The target is an SDR family oxidoreductase from Actinomycetota.

Target sequence: MSNNGNNTVVYMVLGATGSIGSRVARRLAETGAKLVLAARDTTKLERLSEELQVPAVSLDATRFDHVEAALEQIRRSLGRLDGVVNCVGSVPPAKPITEISGRDWVEHIDANLTSAFATVRAAAQTMSESGGSVVLISAADALVGRPHCELFAAVKGGVAALTRAAAAGYAARGLRVNCVAPGPLEFPSASLDREPDSAGSPEKKPAGSADDVAAAVVWLLQPAQRWITGQVLALDGGYSTCRP

Starting binder sequence: MTEEDADKVYKLLQKLVKYGRHRLAEIYLELPGKEDKEEELDKIIKEFEEEVEEAKKEKEKEQ

Folding the sequences together gives this model.
């Protein structure tokens, strides 16, 4: 009995205004959980907060102190914190490794890896006594190599390794740490200009959607998934694990 | 903290959103989290209630 008379779970979504983060937020809002959104872009954050009627925090997820303070504020104000997902990230353009500048390197490390580390660090500080779930976003490029994607593979490989190490370090405390590793994603548009393949057309493999990723994230956040930790879950239609 | 207390705080935060105040105020980050848990909670609730009332008045002036 871990609720202390407070049965409603509490979640936080970092990077809530991004493609994956907004789908996660929308799905969580539908569950009846208490939800707090976090993002750097205040304009998009306020729009989503107003749409979903949930509170929000503007923060820089690459700042250890910002993430630590936000998780602690939620725990103090709402009495518990059951799950945190970090959807913060950036996708570098595909280009030869010799064209990756030092600025590119630092920028994408910060967005993808530093923010994930800050999330785990804050969760370990705030949620180790009660337990809970942390979900990070890796990528299929951490699992199978592609030319011209070395930077993204490095930073998302770091996220996968961080996931396993943190899970090992905190499993005894009931803090689960997992990540999802999406393959190529297709983002919705107002017009549908994709057609079913016709005879004679090059085959297009279906890409996943941000909502496909969000469904898995929400599942991993649920307290019912008590037996799942340290996992790197490929969400890529088999891209990294099989050849149809 | 009881489920009723947590629900009350969350609903106050949702009202802040309704009245155009979307972020958690900085003062909430500075609350002590130690020995006086009941007093700390009452302070949080009172400050949120005051901010909701302020936000409501401000929104009414815009109309």
């Amino acid at each position: 009995m871990s609720n202390n008379g407070n049965n409603t779970v509490v979640y936080m979504v970092l990077g809530a205004t991004g493609s994956i983060g907004s789908r996660v937020a929308r799905r969580l809002a539908e569950t009846g959980a208490k939800l707090v959104l976090a993002a750097r872009d205040t304009t998009k954050l306020e729009r989503l907060s107003e749409e979903l009627q949930v509170p929000a925090v503007s923060l820089d997820a690459t700042r250890f102190d910002h993430v630590e303070a936000a998780l602690e504020q939620i725990r103090r104000s709402l009495g518990r914190l059951d799950g945190v997902v970090n959807c913060v990230g950036s996708v570098p353009p595909a280009k030869p490794i010799t064209e990756i500048s030092g600025r590119d390197w630092v920028e994408h490390i910060d967005a993808n890896l530093t923010s994930a580390f800050a999330t785990v660090r804050a969760a370990a500080q705030t949620m180790s006594e009660s337990g809970g779930s942390v979900v990070l976003i890796s990528a299929a490029d951490a699992l199978v190599g592609r030319p011209h994607c070395e930077l993204f593979a490095a930073v998302k490989g770091g996220v996968a390794a961080l996931t396993r190490a943190a899970a090992a370090g905190y499993a005894a405390r009931g803090l689960r740490v997992n990540c999802v590793a999406p393959g190529p994603l297709e983002f919705p548009s107002a017009s549908l200009d994709r057609e079913p393949d016709s005879a004679g057309s090059p085959e297009k493999k279906p890409a996943g959607s941000a909502d496909d990723v969000a469904a898995a994230v929400v599942w991993l956040l649920q307290p019912a998934q008590r037996w799942i930790t340290g996992q790197v879950l490929a969400l890529d239609g088999g891209y990294s694990t099989c050849r149809p | 903290m009881t489920e009723e207390d947590a629900d009350k705080v969350y609903k106050l935060l949702q009202k802040l959103v309704k009245y155009g105040r979307h972020r958690l105020a900085e003062i909430y980050l500075e609350l002590p989290g130690k020995e006086d848990k009941e007093e700390e909670l009452d302070k949080i609730i009172k400050e949120f209630e005051e901010e909701v009332e302020e936000a409501k008045k401000e929104k009414e002036k815009e109309q």

All structures and binding effects described here are computational predictions, with no experimental measurements behind them.

## Round 1: Tyr10

Binder Tyr10, in the first helix, packs against the target's Lys34, Pro55 and Leu78 and hydrogen bonds to the backbone of Leu35. Does Tyr10 to Arg help, hurt or make no difference?

It hurts predicted binding badly, and no reliable bound arrangement emerges. A flexible, charged arginine probably cannot replace a flat ring on this largely nonpolar patch, and target Lys34 may repel it.

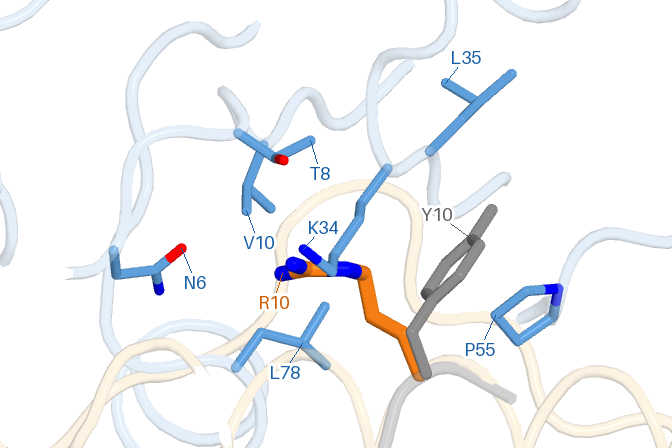
Tyr10 to Arg overlaid on the template near target Lys34, Leu35, Pro55 and Leu78, with the old side chain gray, the new one orange and target residues blue. These views use one predicted model apiece and draw its polar contacts as dashes; only those that persist from model to model count as bonds in the text.

## Round 2: Glu3

Early in the first helix, Glu3 contacts the target's Asn6 and Asn7 and hydrogen bonds with Gly5 and Thr8. With Glu3 to Gln, would the binder hold on more firmly?

No, about as firmly as before in the prediction, so Glu3 stays. Glutamine lies along the same stretch and still hydrogen bonds to target Thr8, suggesting that the charge is dispensable.

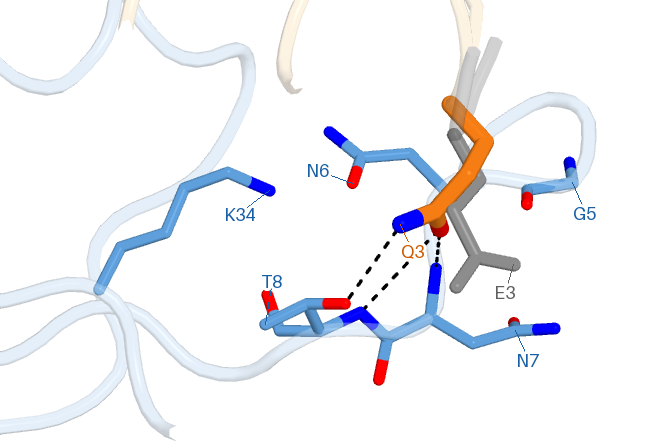
Glu3 to Gln beside target Gly5, Asn6, Asn7 and Thr8.

## Round 3: Gln14 and Ala25

Gln14, in the first helix, hydrogen bonds to the backbone of target Gln53, while Ala25, in the second, grazes target Gln73. Could Gln14 to Arg with Ala25 to Asn tighten the hold?

No, the predicted hold is far looser, and the binder finds no convincing placement. Arginine may lose the hydrogen bond, or asparagine may suit the helix less well than alanine, but the effects cannot be separated.

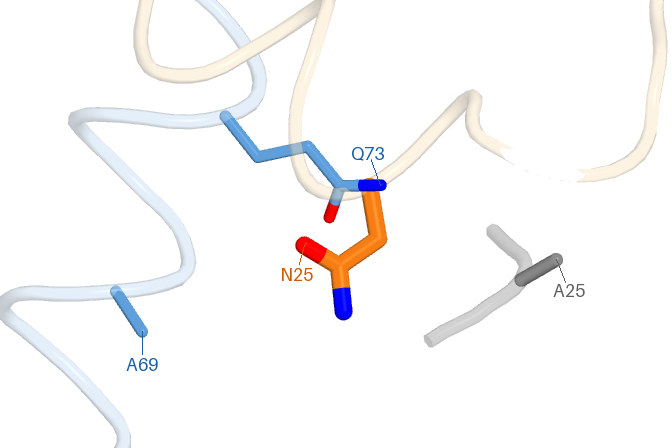
Ala25 to Asn overlaid on the template near target Ala69 and Gln73.

## Round 4: Gly33

Gly33, in the second helix, only brushes the target's Arg76. Is Gly33 to Ala helpful, harmful or neutral?

It is predicted to help, and this design becomes the template. Ala33 now rests against target Arg76. The added methyl group probably supplies contact surface, and alanine also steadies a helix better than glycine.

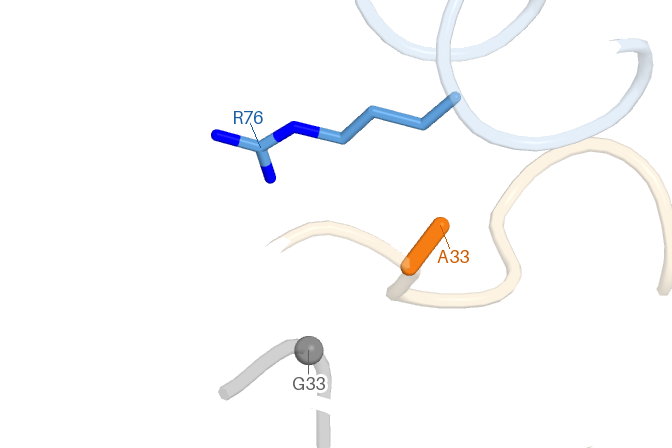
Gly33 to Ala beside target Arg76, with the old binder overlaid on the new pose.

## Round 5: Arg21 and His22

Loop residue Arg21 has no lasting target contact. His22, in the second helix, lies against the target's Glu46 and Glu50 and hydrogen bonds to the latter. Would Arg21 to Lys with His22 to Met make the grip firmer?

No, the modelled grip is much the same, and neither mutation is kept. Lys21 also stays clear of the target, while Met22 meets target Leu45, Glu46, Ser49 and Ala56. That packing may offset the lost hydrogen bond.

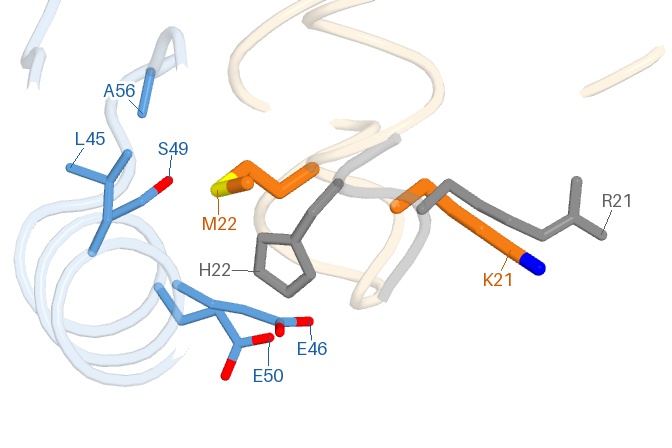
Arg21 to Lys and His22 to Met, with target Leu45, Glu46, Ser49, Glu50 and Ala56.

## Round 6: Met1 and Tyr10

The binder's terminal Met1 rests on target Ser77, Leu78 and Gly79, and Tyr10 sits on the Lys34, Pro55 and Leu78 patch. Could Met1 to Ser with Tyr10 to Glu give a tighter hold?

No, a much looser one is predicted, with no dependable pose. Both mutations remove nonpolar surface near target Leu78. Losing the ring could be enough, as round 1 suggests, though Ser1 may contribute.

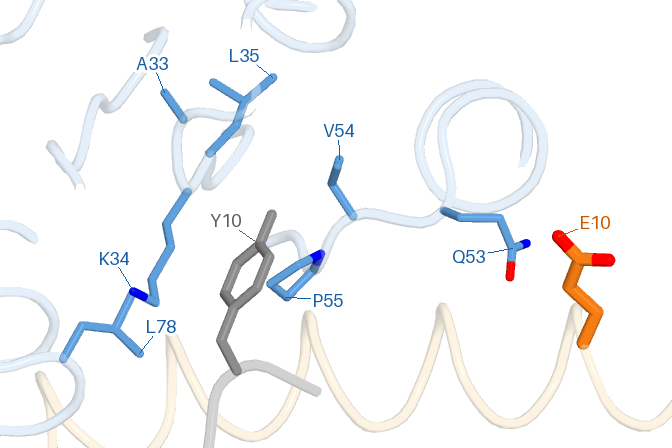
Tyr10 to Glu overlaid on the template near target Lys34, Leu35, Pro55 and Leu78.

## Round 7: Asp7 and Tyr10

Asp7, in the first helix, forms a salt bridge with target Lys34, which Tyr10 also touches. Do Asp7 to Asn and Tyr10 to Ile together help, hurt or change little?

They hurt predicted binding greatly, leaving the complex unresolved. Asparagine lacks the charge for a salt bridge, and isoleucine, though nonpolar, has neither tyrosine's ring nor its hydroxyl. Either loss could be responsible.

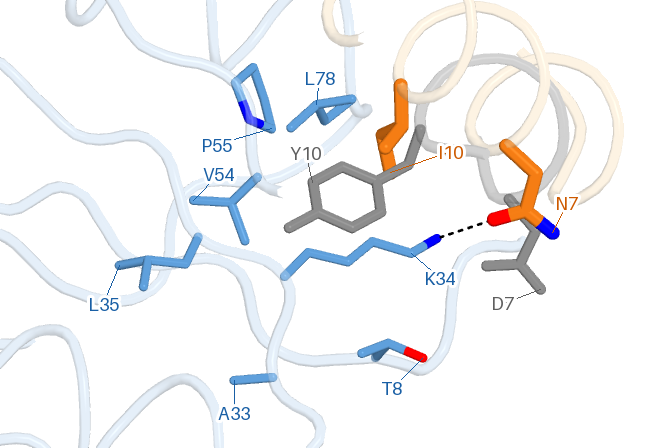
Asp7 to Asn and Tyr10 to Ile near target Lys34, Leu35, Pro55 and Leu78.

## Round 8: Leu13

Leu13, in the first helix, sits against the target's Pro55. Had the template carried Leu13 to Phe, would it hold more firmly?

No, less firmly according to the model. Phe13 touches target Leu78 as well as Pro55, so the contacts alone do not explain the decline. The bulkier ring may fit awkwardly near binder Tyr10.

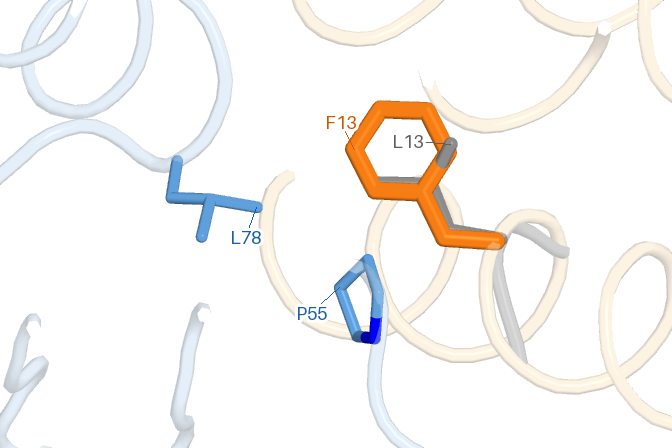
Leu13 to Phe with target Pro55 and Leu78.

## Round 9: Val17

Further along the first helix, Val17 packs against the target's Ser49 and Glu50. Could Val17 to Pro tighten the hold?

No, the computed hold is far looser, with no trustworthy pose. Proline cannot donate a backbone hydrogen bond and may distort the helix where it meets the target.

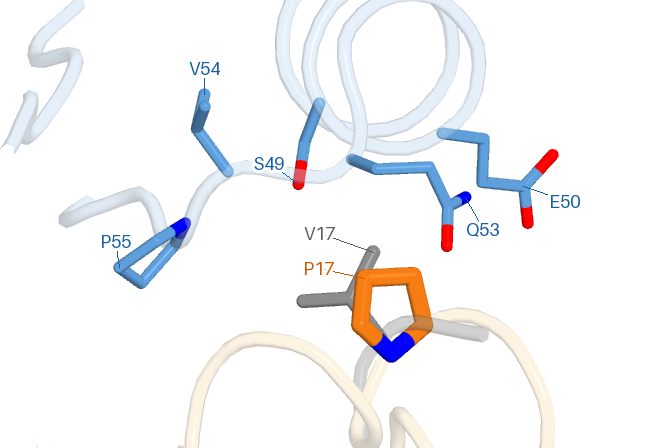
Val17 to Pro overlaid on the template near target Ser49 and Glu50.

## Round 10: Ala6 and Val9

In the first helix, Ala6 contacts target Leu78, and Val9 skims Ser77 and Leu78. Is Ala6 to Leu with Val9 to Pro a gain, a loss or neutral?

The prediction is roughly neutral, and the template stands. Leu6 touches target Gly5 instead, Pro9 makes the same light contact as valine, and binder Met1 leaves target Ser77 and Leu78. Why a proline is tolerated here is unclear.

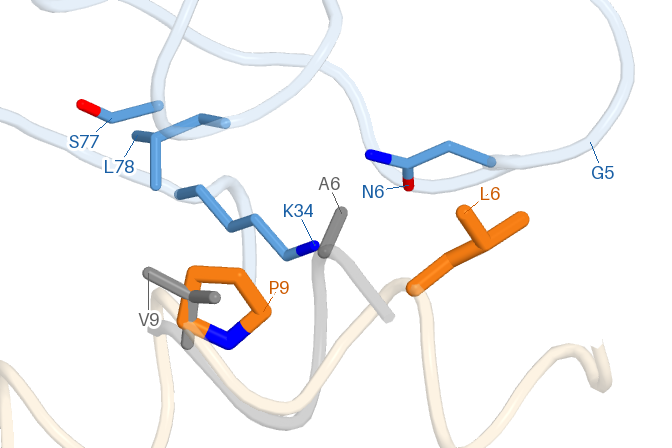
Ala6 to Leu and Val9 to Pro near target Gly5, Ser77 and Leu78.

## Round 11: Met1 and Glu26

Met1 covers target Ser77 through Gly79. Glu26, in the second helix, contacts target Val57 and hydrogen bonds to the backbone of Ser58. Would Met1 to Trp with Glu26 to Lys make the binder hold more firmly?

No, far less firmly in the prediction, which yields no clear placement. Lysine cannot accept a hydrogen bond as glutamate does, and tryptophan may be too bulky. Neither is tested alone.

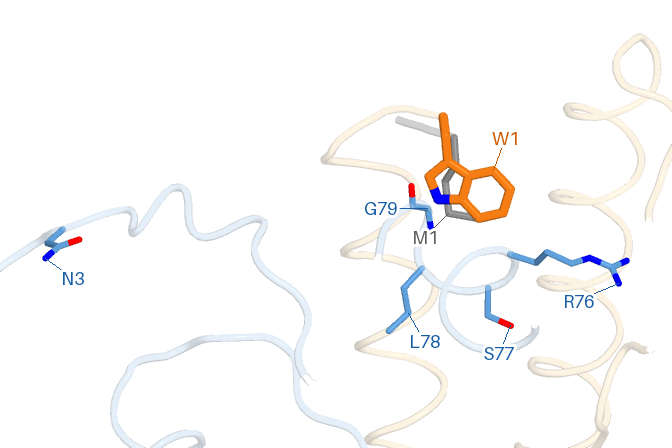
Met1 to Trp near target Arg76, Ser77, Leu78 and Gly79.

## Round 12: Val9

Val9 makes only glancing contact with the target's Ser77 and Leu78. Could Val9 to Ala give a tighter hold?

No, the predicted hold is looser. Ala9 still grazes the same residues, but the binder shifts: its Tyr28 and Leu31 reach target Gln73, its Glu26 leaves target Val57 and Ser58, and its Leu29 loses a backbone hydrogen bond to target Ser77. Those losses may matter, though the local contacts do not explain the shift.

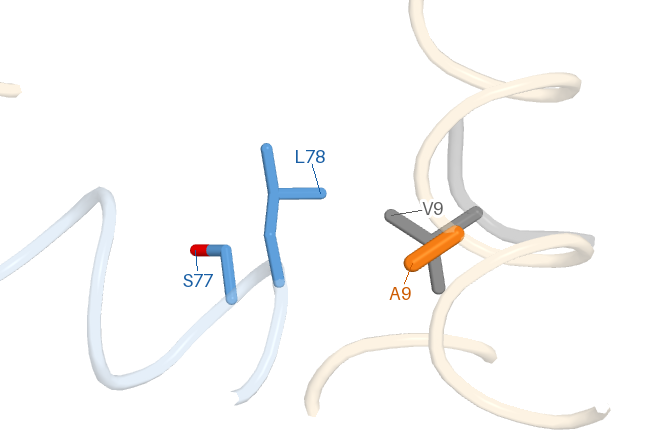
Val9 to Ala beside target Ser77 and Leu78.

## Round 13: Leu13 and Val17

Leu13 rests on target Pro55, and Val17 on target Ser49 and Glu50. Do Leu13 to Tyr and Val17 to Tyr together help, hurt or leave things level?

They hurt predicted binding severely, and no credible complex forms. Large rings on successive helical turns probably crowd this face. That fits round 8, although neither tyrosine can be blamed individually.

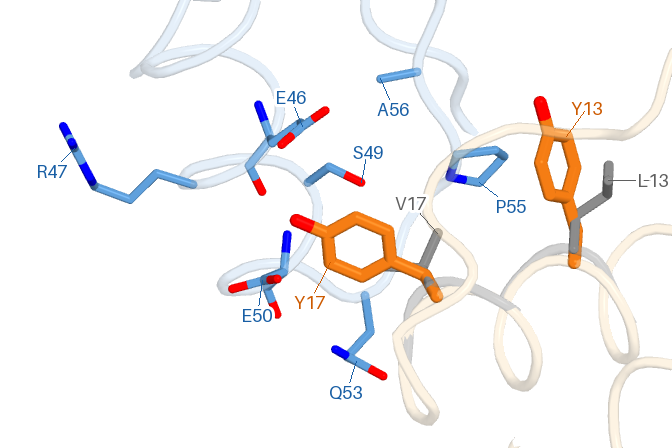
Leu13 to Tyr and Val17 to Tyr overlaid on the template near target Ser49, Glu50, Gln53 and Pro55.

## Round 14: His22 and Glu30

His22 contacts target Glu46 and Glu50, while Glu30, later in the second helix, brushes target Gln73 and Ser77. With His22 to Met and Glu30 to Pro, would the grip be firmer?

No, it is predicted to be weaker. Met22 touches target Glu46 and Ala56, and Pro30 makes a backbone hydrogen bond to target Ser77. The binder shifts, and its Glu26 and Leu29 lose the same contacts as in round 12. Since Met22 is tolerated in round 5, proline is the likelier cause.

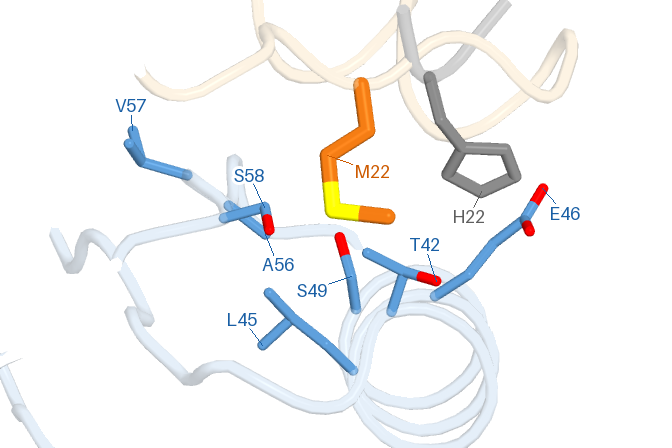
His22 to Met near target Leu45, Glu46, Ser49 and Ala56.

## Round 15: Glu30

Glu30 lies just within reach of the target's Gln73 and Ser77. Could Glu30 to Phe tighten the hold?

No, the modelled hold stays similar, so Glu30 remains. The ring spreads over target Val57, Ala69, Ala70 and Gln73. There seems to be room for it, but the added contact brings no clear benefit.

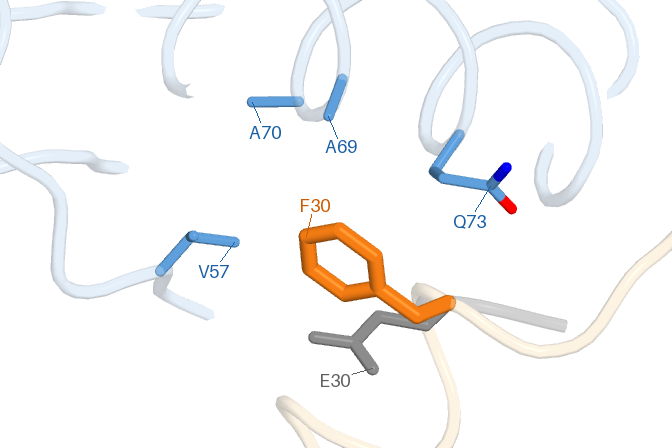
Glu30 to Phe with target Val57, Ala69, Ala70 and Gln73.

## Round 16: His22

His22 lies against target Glu46 and hydrogen bonds to Glu50. Is His22 to Trp helpful, harmful or neutral?

It is about neutral for predicted binding and is not kept. Trp22 contacts target Leu45, Glu46 and Ala56. Like methionine, it appears to trade the hydrogen bond for packing of similar worth.

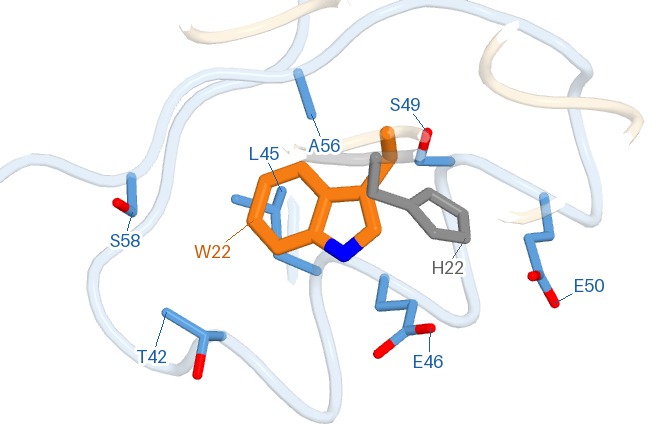
His22 to Trp near target Leu45, Glu46, Glu50 and Ala56.

## Round 17: Pro32 and Lys61

Neither Pro32, in the second helix, nor Lys61, in the third, is in stable contact with the target. Would Pro32 to Val with Lys61 to Ala make the binder hold more firmly?

Yes, far more firmly in the prediction, and both mutations enter the template. Val32 packs against target Ser77, while Ala61 stays off the interface. Binder Leu29 gives up its backbone hydrogen bond to target Ser77 but meets Gln73, and binder Asp36 gains a salt bridge with target Arg76. Removing the proline may let the helix settle against the target, though the mutations are not tested separately.

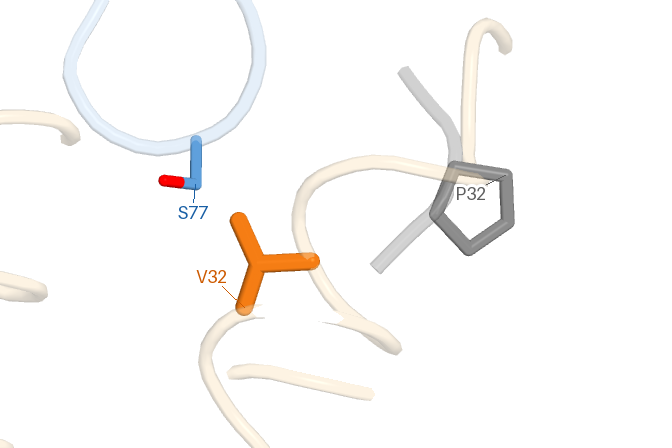
Pro32 to Val beside target Ser77, with the old binder overlaid on the new pose.

## What the predictions favor

The best design carries Gly33 to Ala, Pro32 to Val and Lys61 to Ala. Its interface is modelled with confidence, and its predicted binding is far better than at the start.

Final binder sequence: MTEEDADKVYKLLQKLVKYGRHRLAEIYLELVAKEDKEEELDKIIKEFEEEVEEAKKEKEAEQ

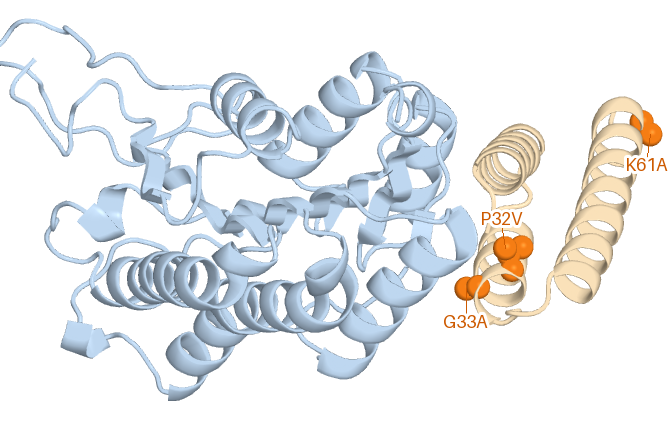
The whole final complex, with the target pale blue, the binder pale orange and the side chains that differ from the start as orange spheres.

On the binder's first helix, the predictions favor Tyr10, whose ring covers target Lys34, Pro55 and Leu78 and which hydrogen bonds to the backbone of Leu35. Every design lacking it fares much worse. Moderate nonpolar side chains suit positions 9, 13 and 17. Binder Asp7, Gln14 and Glu26 make polar links to target Lys34, Gln53 and Ser58, and seem worth keeping, though each is changed only alongside another residue.

Along the target's Gln73 to Ser77, the models favor compact nonpolar residues at binder positions 32 and 33, with Leu29 packing nearby and Asp36 pairing with target Arg76. Binder positions 3, 22 and 30 tolerate some substitutions without gain. The predictions argue against a charge at position 10, an aromatic ring at 13, alanine at 9, and proline at 17 and probably at 30 and 32.